# Shaping a nanobody against archaeal Spt4

A lysine stands out at this site on the archaeal transcription elongation factor Spt4. It sits in a loop near the end of the chain, its long, charged side chain neighbouring a stretch of hydrophobic residues.

Target sequence: MARRTSLVACKNCGTLVPRGSKVCPECGSTQFTENWSGMLVIIDPENSAIARELGIEKPVRKAILIGKKVMI

Starting nanobody: QVQLQESGGGLVQPGGSLRLSCAASGLTSSIKLMGWFRQAPGKEREFVAMILPALSIADYADSVKGRFTISRDNGKNTVYLQMDSLKPEDTAVYYCAAASSLGFDPDRPENYDSWGQGTQVTVSS

Structure prediction before any mutation:
């Protein structure tokens, strides 16, 4: 995906939010980056084997990488 | 907590292939990331490949891209490194590593908290 204009990643927890967001809804951080890649979306964690394996209990949209750091 | 055991090393001619295995045991549900590193005599331990087992996503050092493939079995307790088109410069002790946390650069060996004993790979004419 080459589009960068709509999502930025929370530098603390990797949550993807719209560009222009002021605070991360998950962790409260105010620091965001466009330097992210890969996206994990969990819509229904109760019926997701991946969510269970990762310990994710609510719907999320998170970056896999921020720079070289693996976030998920 | 997590024990890692490598196997599959040996002596091979240039252009040959080997398949390394890394069997994990113990608290394997804690593993978030697995990787392979290697160390040649007189050199620092160097990143080779990593896998995110939950997502089956892999990445590689530039020096091995296209020749090496990391994978895992369906049970997720064993990770493999298929090494093709081997060169003398691939000669090293290969180490399997695992991390129980994330948020770090997988190329850095200090970020892994479990290590195997290593298996020797020798590529010679």
């Amino acid at each position: 995906m080459a589009r960068r204009t709509s999502l930025v990643a929370c530098k603390n927890c990797g949550t993807l939010v719209p560009r222009g967001s002021k605070v991360c809804p998950e962790c409260g951080s105010t620091q965001f980056t466009e330097n992210w890649s890969g996206m994990l979306v969990i819509i229904d964690p109760e019926n997701s084997a991946i969510a269970r394996e990762l310990g994710i209990e609510k719907p999320v949209r998170k970056a896999i990488l921020i720079g070289k750091k693996v976030m998920i | 907590q997590v024990q890692l055991q490598e196997s599959g090393g040996g002596l091979v001619q240039p252009g040959g292939s080997l398949r390394l295995s890394c069997a994990a045991s113990g608290l394997t549900s804690s593993i978030k990331l697995m990787g392979w590193f290697r160390q040649a005599p007189g050199k620092e331990r160097e990143f080779v490949a990593m896998i995110l087992p939950a997502l089956s996503i892999a990445d590689y050092a530039d020096s091995v891209k296209g020749r090496f493939t990391i994978s895992r079995d369906n049970g997720k307790n064993t990770v493999y490194l298929q090494m093709d088109s081997l060169k003398p410069e691939d000669t090293a002790v290969y180490y399997c590593a695992a991390a129980s946390s994330l948020g770090f650069d997988p190329d850095r060996p200090e970020n892994y908290d479990s290590w195997g004993q290593g298996t020797q790979v020798t590529v010679s004419s």

All structures and binding outcomes here come from computation, not experiment. Residues are numbered sequentially along each chain, without an antibody numbering scheme.

The lysine is the target's K68, and its loop continues through K69, V70, M71 and I72. The site also includes strand residues L40, I64 and L65, helix residues I50, E53 and L54, and a loop carrying S37 and G38. At the start, the binder's CDR3 lies along the lysine's loop, while CDR2 reaches the helix.

## The terminal loop and neighbouring strand

The first candidate is F104A in CDR3, where the phenylalanine's backbone hydrogen-bonds to that of the target's V70. Predicted affinity falls below that of the starting design, which stays. No reliable pose emerges. Alanine could make the same backbone bond, so the larger side chain may help shape CDR3.

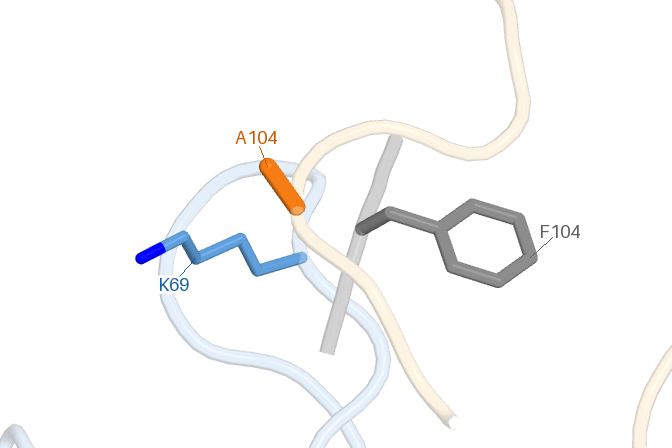
F104A beside the target's K69, with the old side chain gray, the new one orange and target residues blue. Throughout, dashed lines are the polar contacts of just the one model drawn; the text follows the consensus of the predictions, so the two can differ.

In CDR2, I57Q replaces an isoleucine that only grazes the target's I64. With I57Q, modelled binding weakens, and the replacement is dropped. The docking is uncertain, leaving no contacts to explain why.

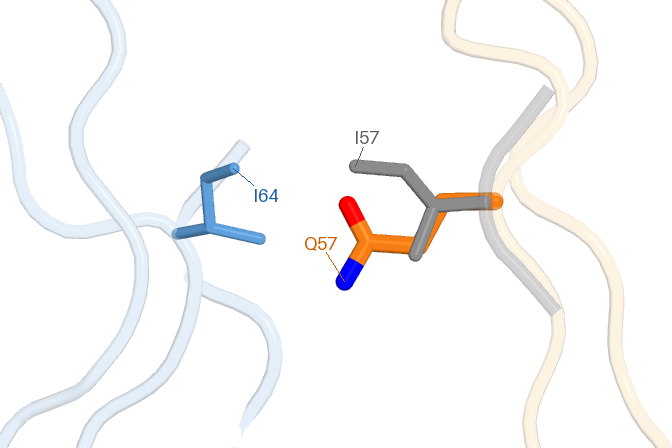
I57Q near the target's I64.

The next candidate combines I57Y, at that same light contact, with L102I, whose leucine rests on the target's V70, M71 and I72. Put simply, the pair is expected to make this binder stick about as before, so the starting design remains. Y57 spreads over the target's G38, I64 and L65, and binder L55 reaches I64, but I102 lets go of M71. Gains and losses may cancel.

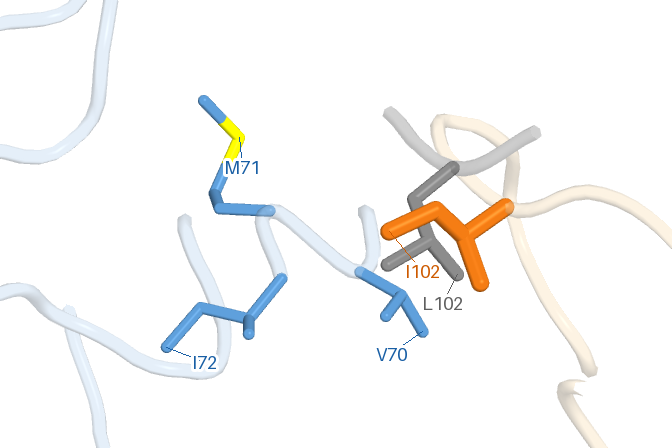
L102I with the target's V70, M71 and I72.

P106V replaces a CDR3 proline lying against the target's V70. Against the starting design, this variant wins on predicted affinity and becomes the best design so far. V106 packs against the target's K68 and forms a backbone hydrogen bond with it, plausibly because valine has the amide hydrogen that proline lacks. Binder F47 also meets K68, while binder D59 forms a salt bridge to it and touches L65. These gains seem to outweigh the packing lost between binder L52, L102 and D105 and the target's V70, M71 and K68, respectively.

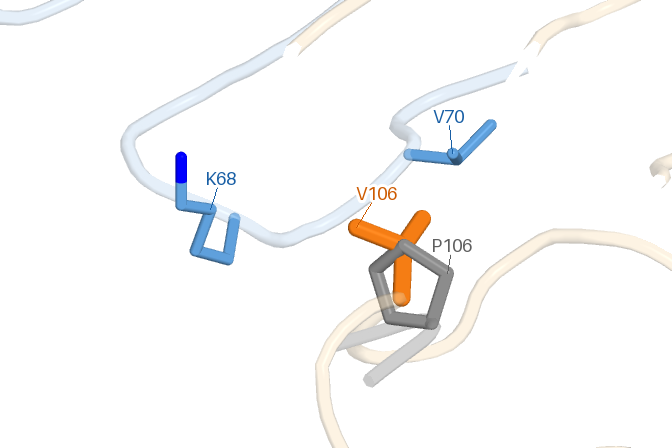
P106V with the target's K68 and V70.

D59M and D105Q together remove two acidic side chains: D59 holds the salt bridge, and D105 brushes the target's K68 and K69. Computed affinity diminishes versus the best design so far, and neither is kept. The pose is unreliable. Losing negative charge beside the lysines is a plausible cause, though the two effects cannot be separated.

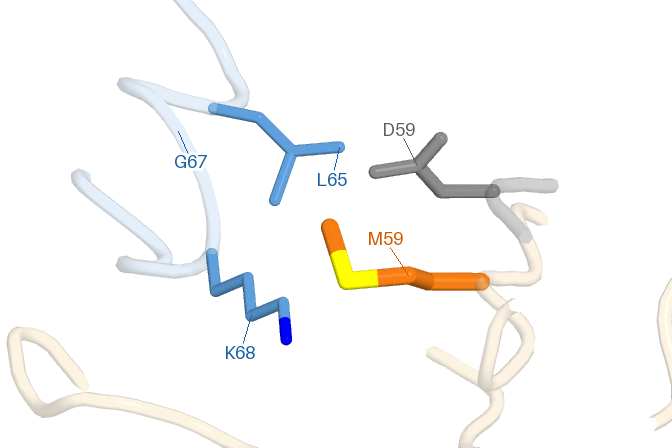
D59M with the target's L65, G67 and K68.

## The helix face and the lysine's surroundings

L55H changes the CDR2 leucine that leans on the target's I50, and comes with L102I, at the contact with V70 and I72. With this pair, predicted binding weakens sharply, and both are discarded. The model cannot place the binder with confidence. A polar histidine may suit the hydrophobic patch poorly, but it is not tested alone.

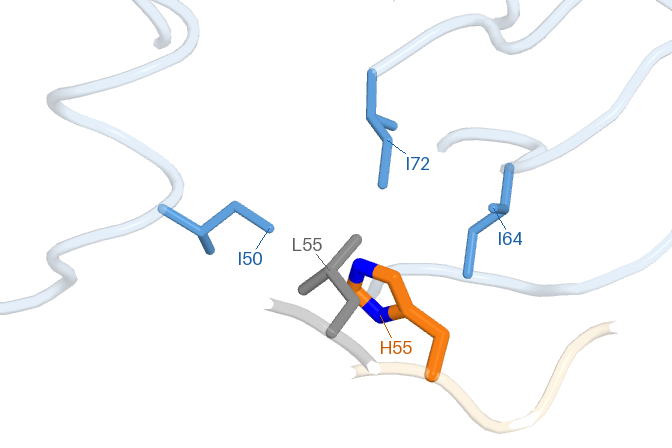
L55H among the target's I50, I64 and I72.

D59E lengthens the acid that touches the target's L65 and pairs with K68. Put simply, the binder is expected to hold on much as before, and D59 stays. E59 keeps the salt bridge and packs on K68 instead of L65. Binder G103 gains a backbone bond to the target's I72, while binder L55 leaves I50. The charge probably matters more than the exact length.

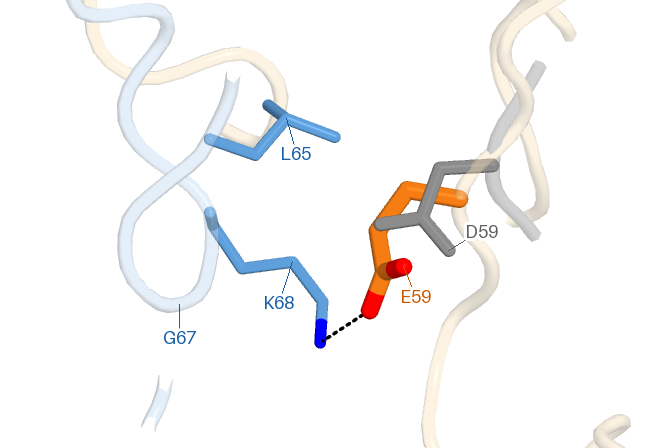
D59E with the target's L65, G67 and K68.

K32N alters a CDR1 lysine in light contact with the target's E53, while F104I revisits the backbone bond to V70. Against the best design so far, this variant ties on computed affinity and is not adopted. N32 makes no lasting contact, and I104 keeps the bond. Given the alanine result, position 104 may need bulk more than an aromatic ring.

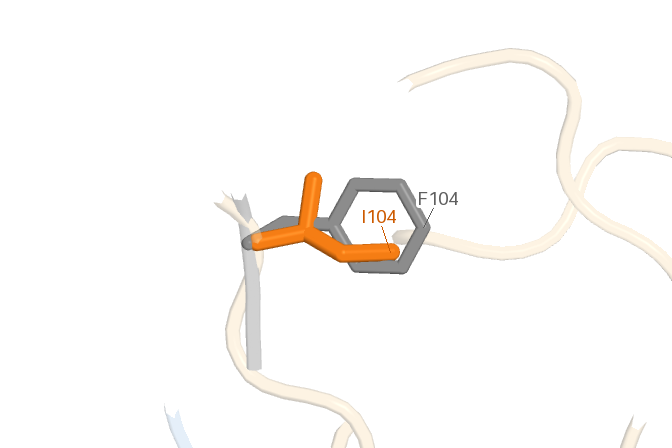
F104I, with no target residue near enough to be drawn.

A54H replaces an alanine against the target's E53, and V106D replaces the valine bonded to and packed on K68. Predicted affinity declines, so both are set aside. No trustworthy pose is found, and either could be responsible. An acid placed near a lysine is evidently no guarantee of a gain.

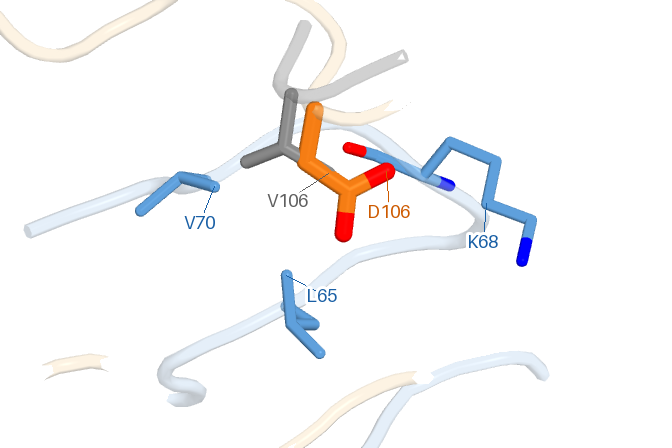
V106D with the target's L65, K68 and V70.

L55F enlarges the leucine resting on the target's I50. With L55F, modelled binding holds steady, and leucine stays. The ring reaches the target's I50, I64 and I72, and binder G103 gains a backbone bond to I72. The patch appears to accept extra bulk without rewarding it.

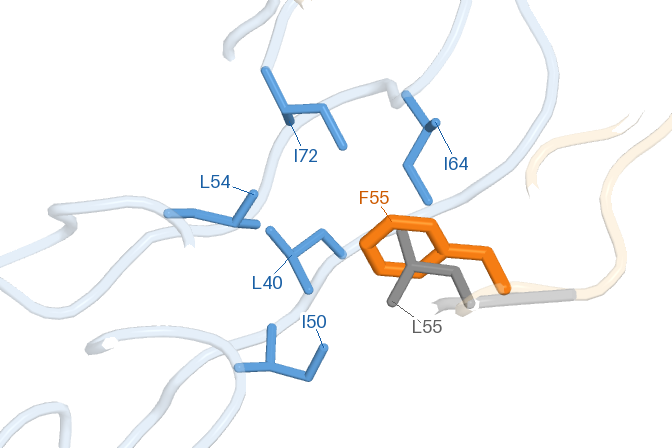
L55F amid the target's L40, I50, L54, I64 and I72.

## The strand edge and the paired lysines

I57Q returns, now in the design carrying V106, where I57 packs against the target's I64. Put simply, it is predicted to make this binder stick more tightly, and it is carried forward. Q57 also packs on I64, so the contacts do not explain the gain. Only P106V separates this candidate from the earlier I57Q, showing how a replacement's effect can depend on its background.

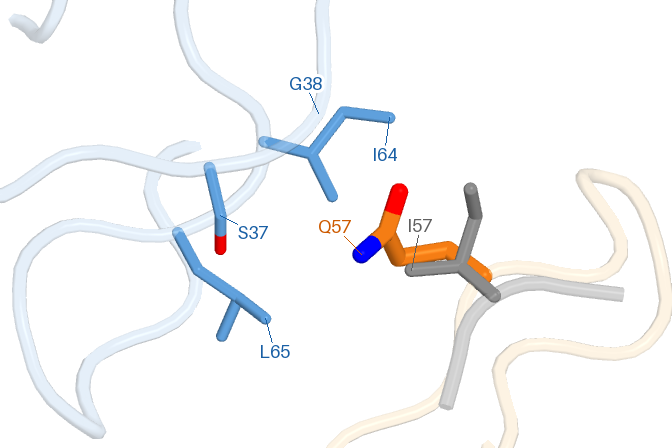
I57Q with the target's S37, G38, I64 and L65.

A58T changes a CDR2 residue with no persistent target contact, and D105Y changes the aspartate that skims the target's K68 and K69. Against the best design so far, the variant comes out ahead on predicted affinity, and both are kept. Y105 packs against both lysines, T58 lightly touches the target's L65, and binder G103 forms a backbone bond to I72. An aromatic ring can lie well along a lysine's hydrocarbon stem, though threonine may share the credit.

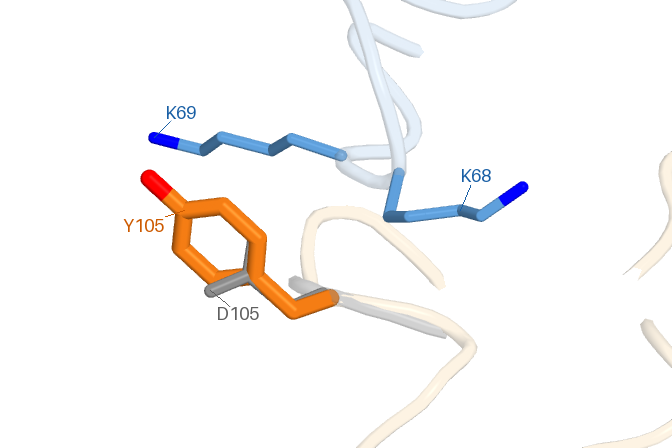
D105Y with the target's K68 and K69.

## The hydrophobic patch and helix

L55V shortens the leucine, which now touches both I50 and I64 on the target. Computed affinity is roughly retained, and L55 remains. Valine keeps I64 but loses I50, and binder G103 loses its bond to I72. A smaller branched side chain apparently still covers enough of the patch.

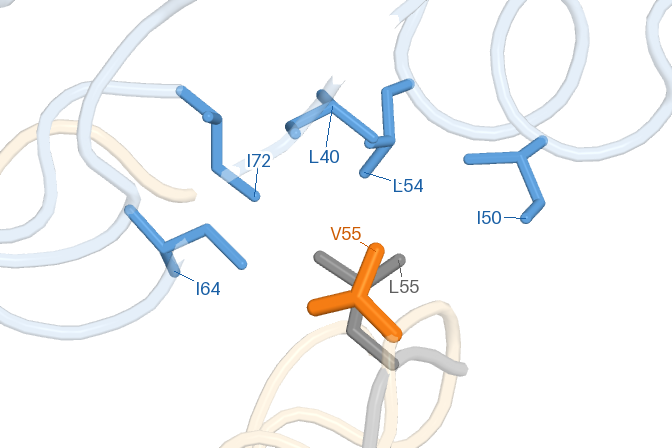
L55V amid the target's L40, I50, L54, I64 and I72.

L55A trims the same leucine, with its I50 and I64 contacts, to a methyl group. With L55A, predicted binding weakens greatly, so leucine again stays. Alanine only just reaches the target's I64. Since valine and phenylalanine are tolerated, this position seems to need a minimum of hydrophobic bulk.

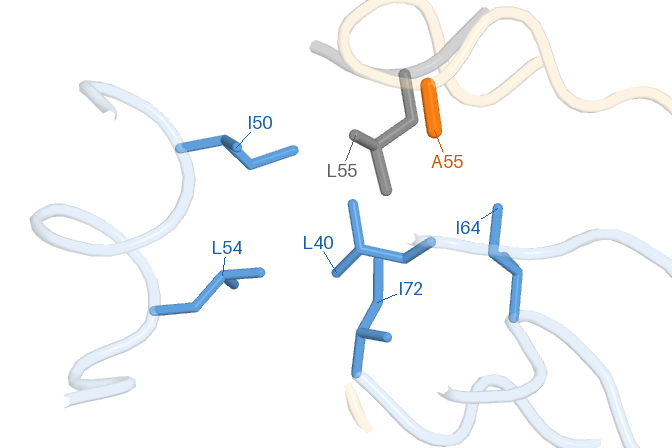
L55A amid the target's L40, I50, L54, I64 and I72.

A54L enlarges an alanine that grazes the target's I50 and E53, while G103P replaces the glycine whose backbone bonds to I72. Put simply, the pair is expected to tighten the binder's grip, giving a new best design so far. Binder L54 packs against the target's I50, E53 and L54, and binder Q57 gains a hydrogen bond to S37. P103 gives up the I72 bond and just brushes V70, while binder L102 and Y105 lose packing on V70 and K68, respectively. Better coverage of the helix or a stiffer CDR3 could explain the gain, but neither replacement is isolated.

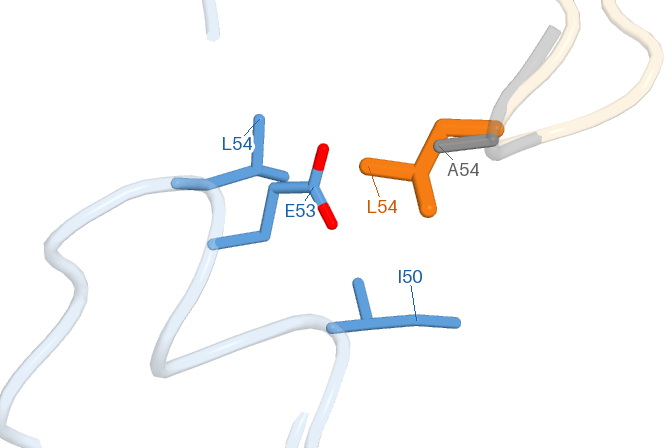
A54L with the target's I50, E53 and L54.

## CDR3 along the terminal loop

L52I alters a CDR2 leucine in slight contact with the target's I64 and I72, and P103F replaces the proline beside V70. Against the best design so far, this variant draws level on modelled affinity and is not taken up. I52 packs on the target's V70 and F103 on M71, while binder L102 and Y105 regain V70 and K68. The added contacts bring no clear benefit, for reasons the structure leaves open.

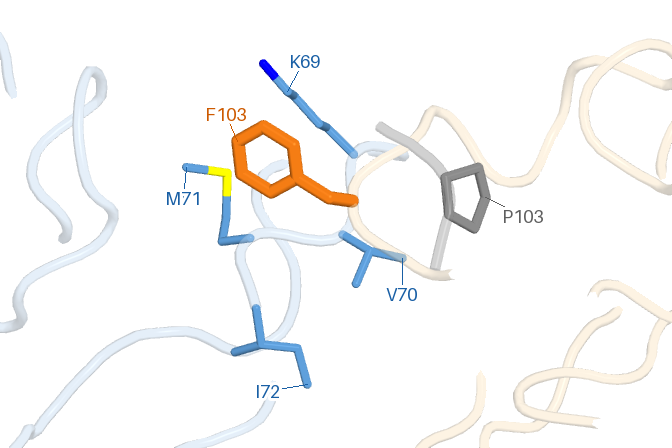
P103F with the target's K69, V70, M71 and I72, the old binder laid onto the new pose.

Y105N replaces the tyrosine lying against the target's K69. Predicted affinity drops relative to the best design so far, and tyrosine stays. Asparagine still touches K69, but binder Q57 loses its bond to the target's S37. The broad ring may support the overall pose better than a small polar side chain.

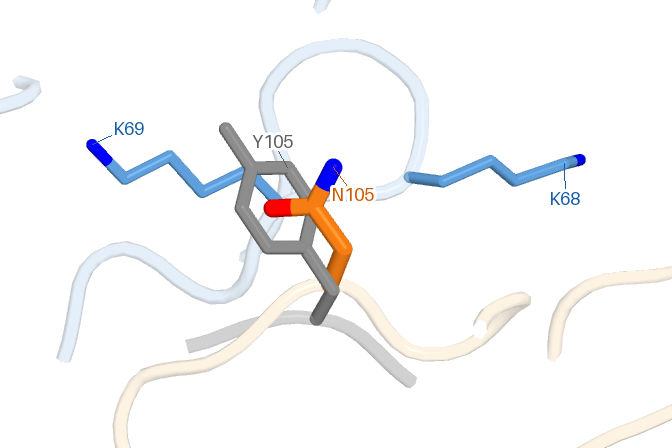
Y105N with the target's K68 and K69.

## What this target wants

The best design overall carries A54L, I57Q, A58T, G103P, D105Y and P106V. It has a confidently modelled interface and is predicted to bind far better than the start.

Final sequence: QVQLQESGGGLVQPGGSLRLSCAASGLTSSIKLMGWFRQAPGKEREFVAMILPLLSQTDYADSVKGRFTISRDNGKNTVYLQMDSLKPEDTAVYYCAAASSLPFYVDRPENYDSWGQGTQVTVSS

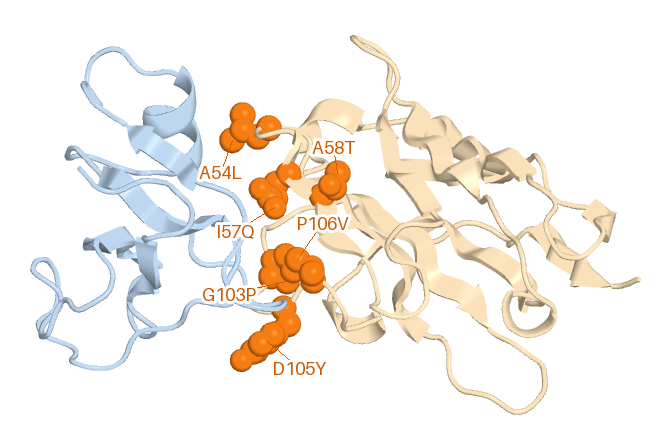
The final complex, with the target pale blue, the binder pale orange and side chains that differ from the start as orange spheres.

The predictions favor a binder that surrounds the target's K68, with an acid at binder position 59, valine and its backbone bond at 106, and packing from F47 and D107. Along the same target loop, they favor a bulky hydrophobic residue at 104, backbone-bonded to V70, and tyrosine at 105 against K69.

On the target's helix and strand, they favor a hydrophobic side chain at least as large as valine at binder position 55. Leucine at 54 covers the helix, though its benefit is seen only together with P103. Glutamine at 57 is favored once V106 is present.

The predictions argue against alanine at 55 or 104, asparagine at 105 and proline at 106. More tentatively, since they come in pairs, they disfavor histidine at 54 or 55, aspartate at 106 and removing the acid at 59.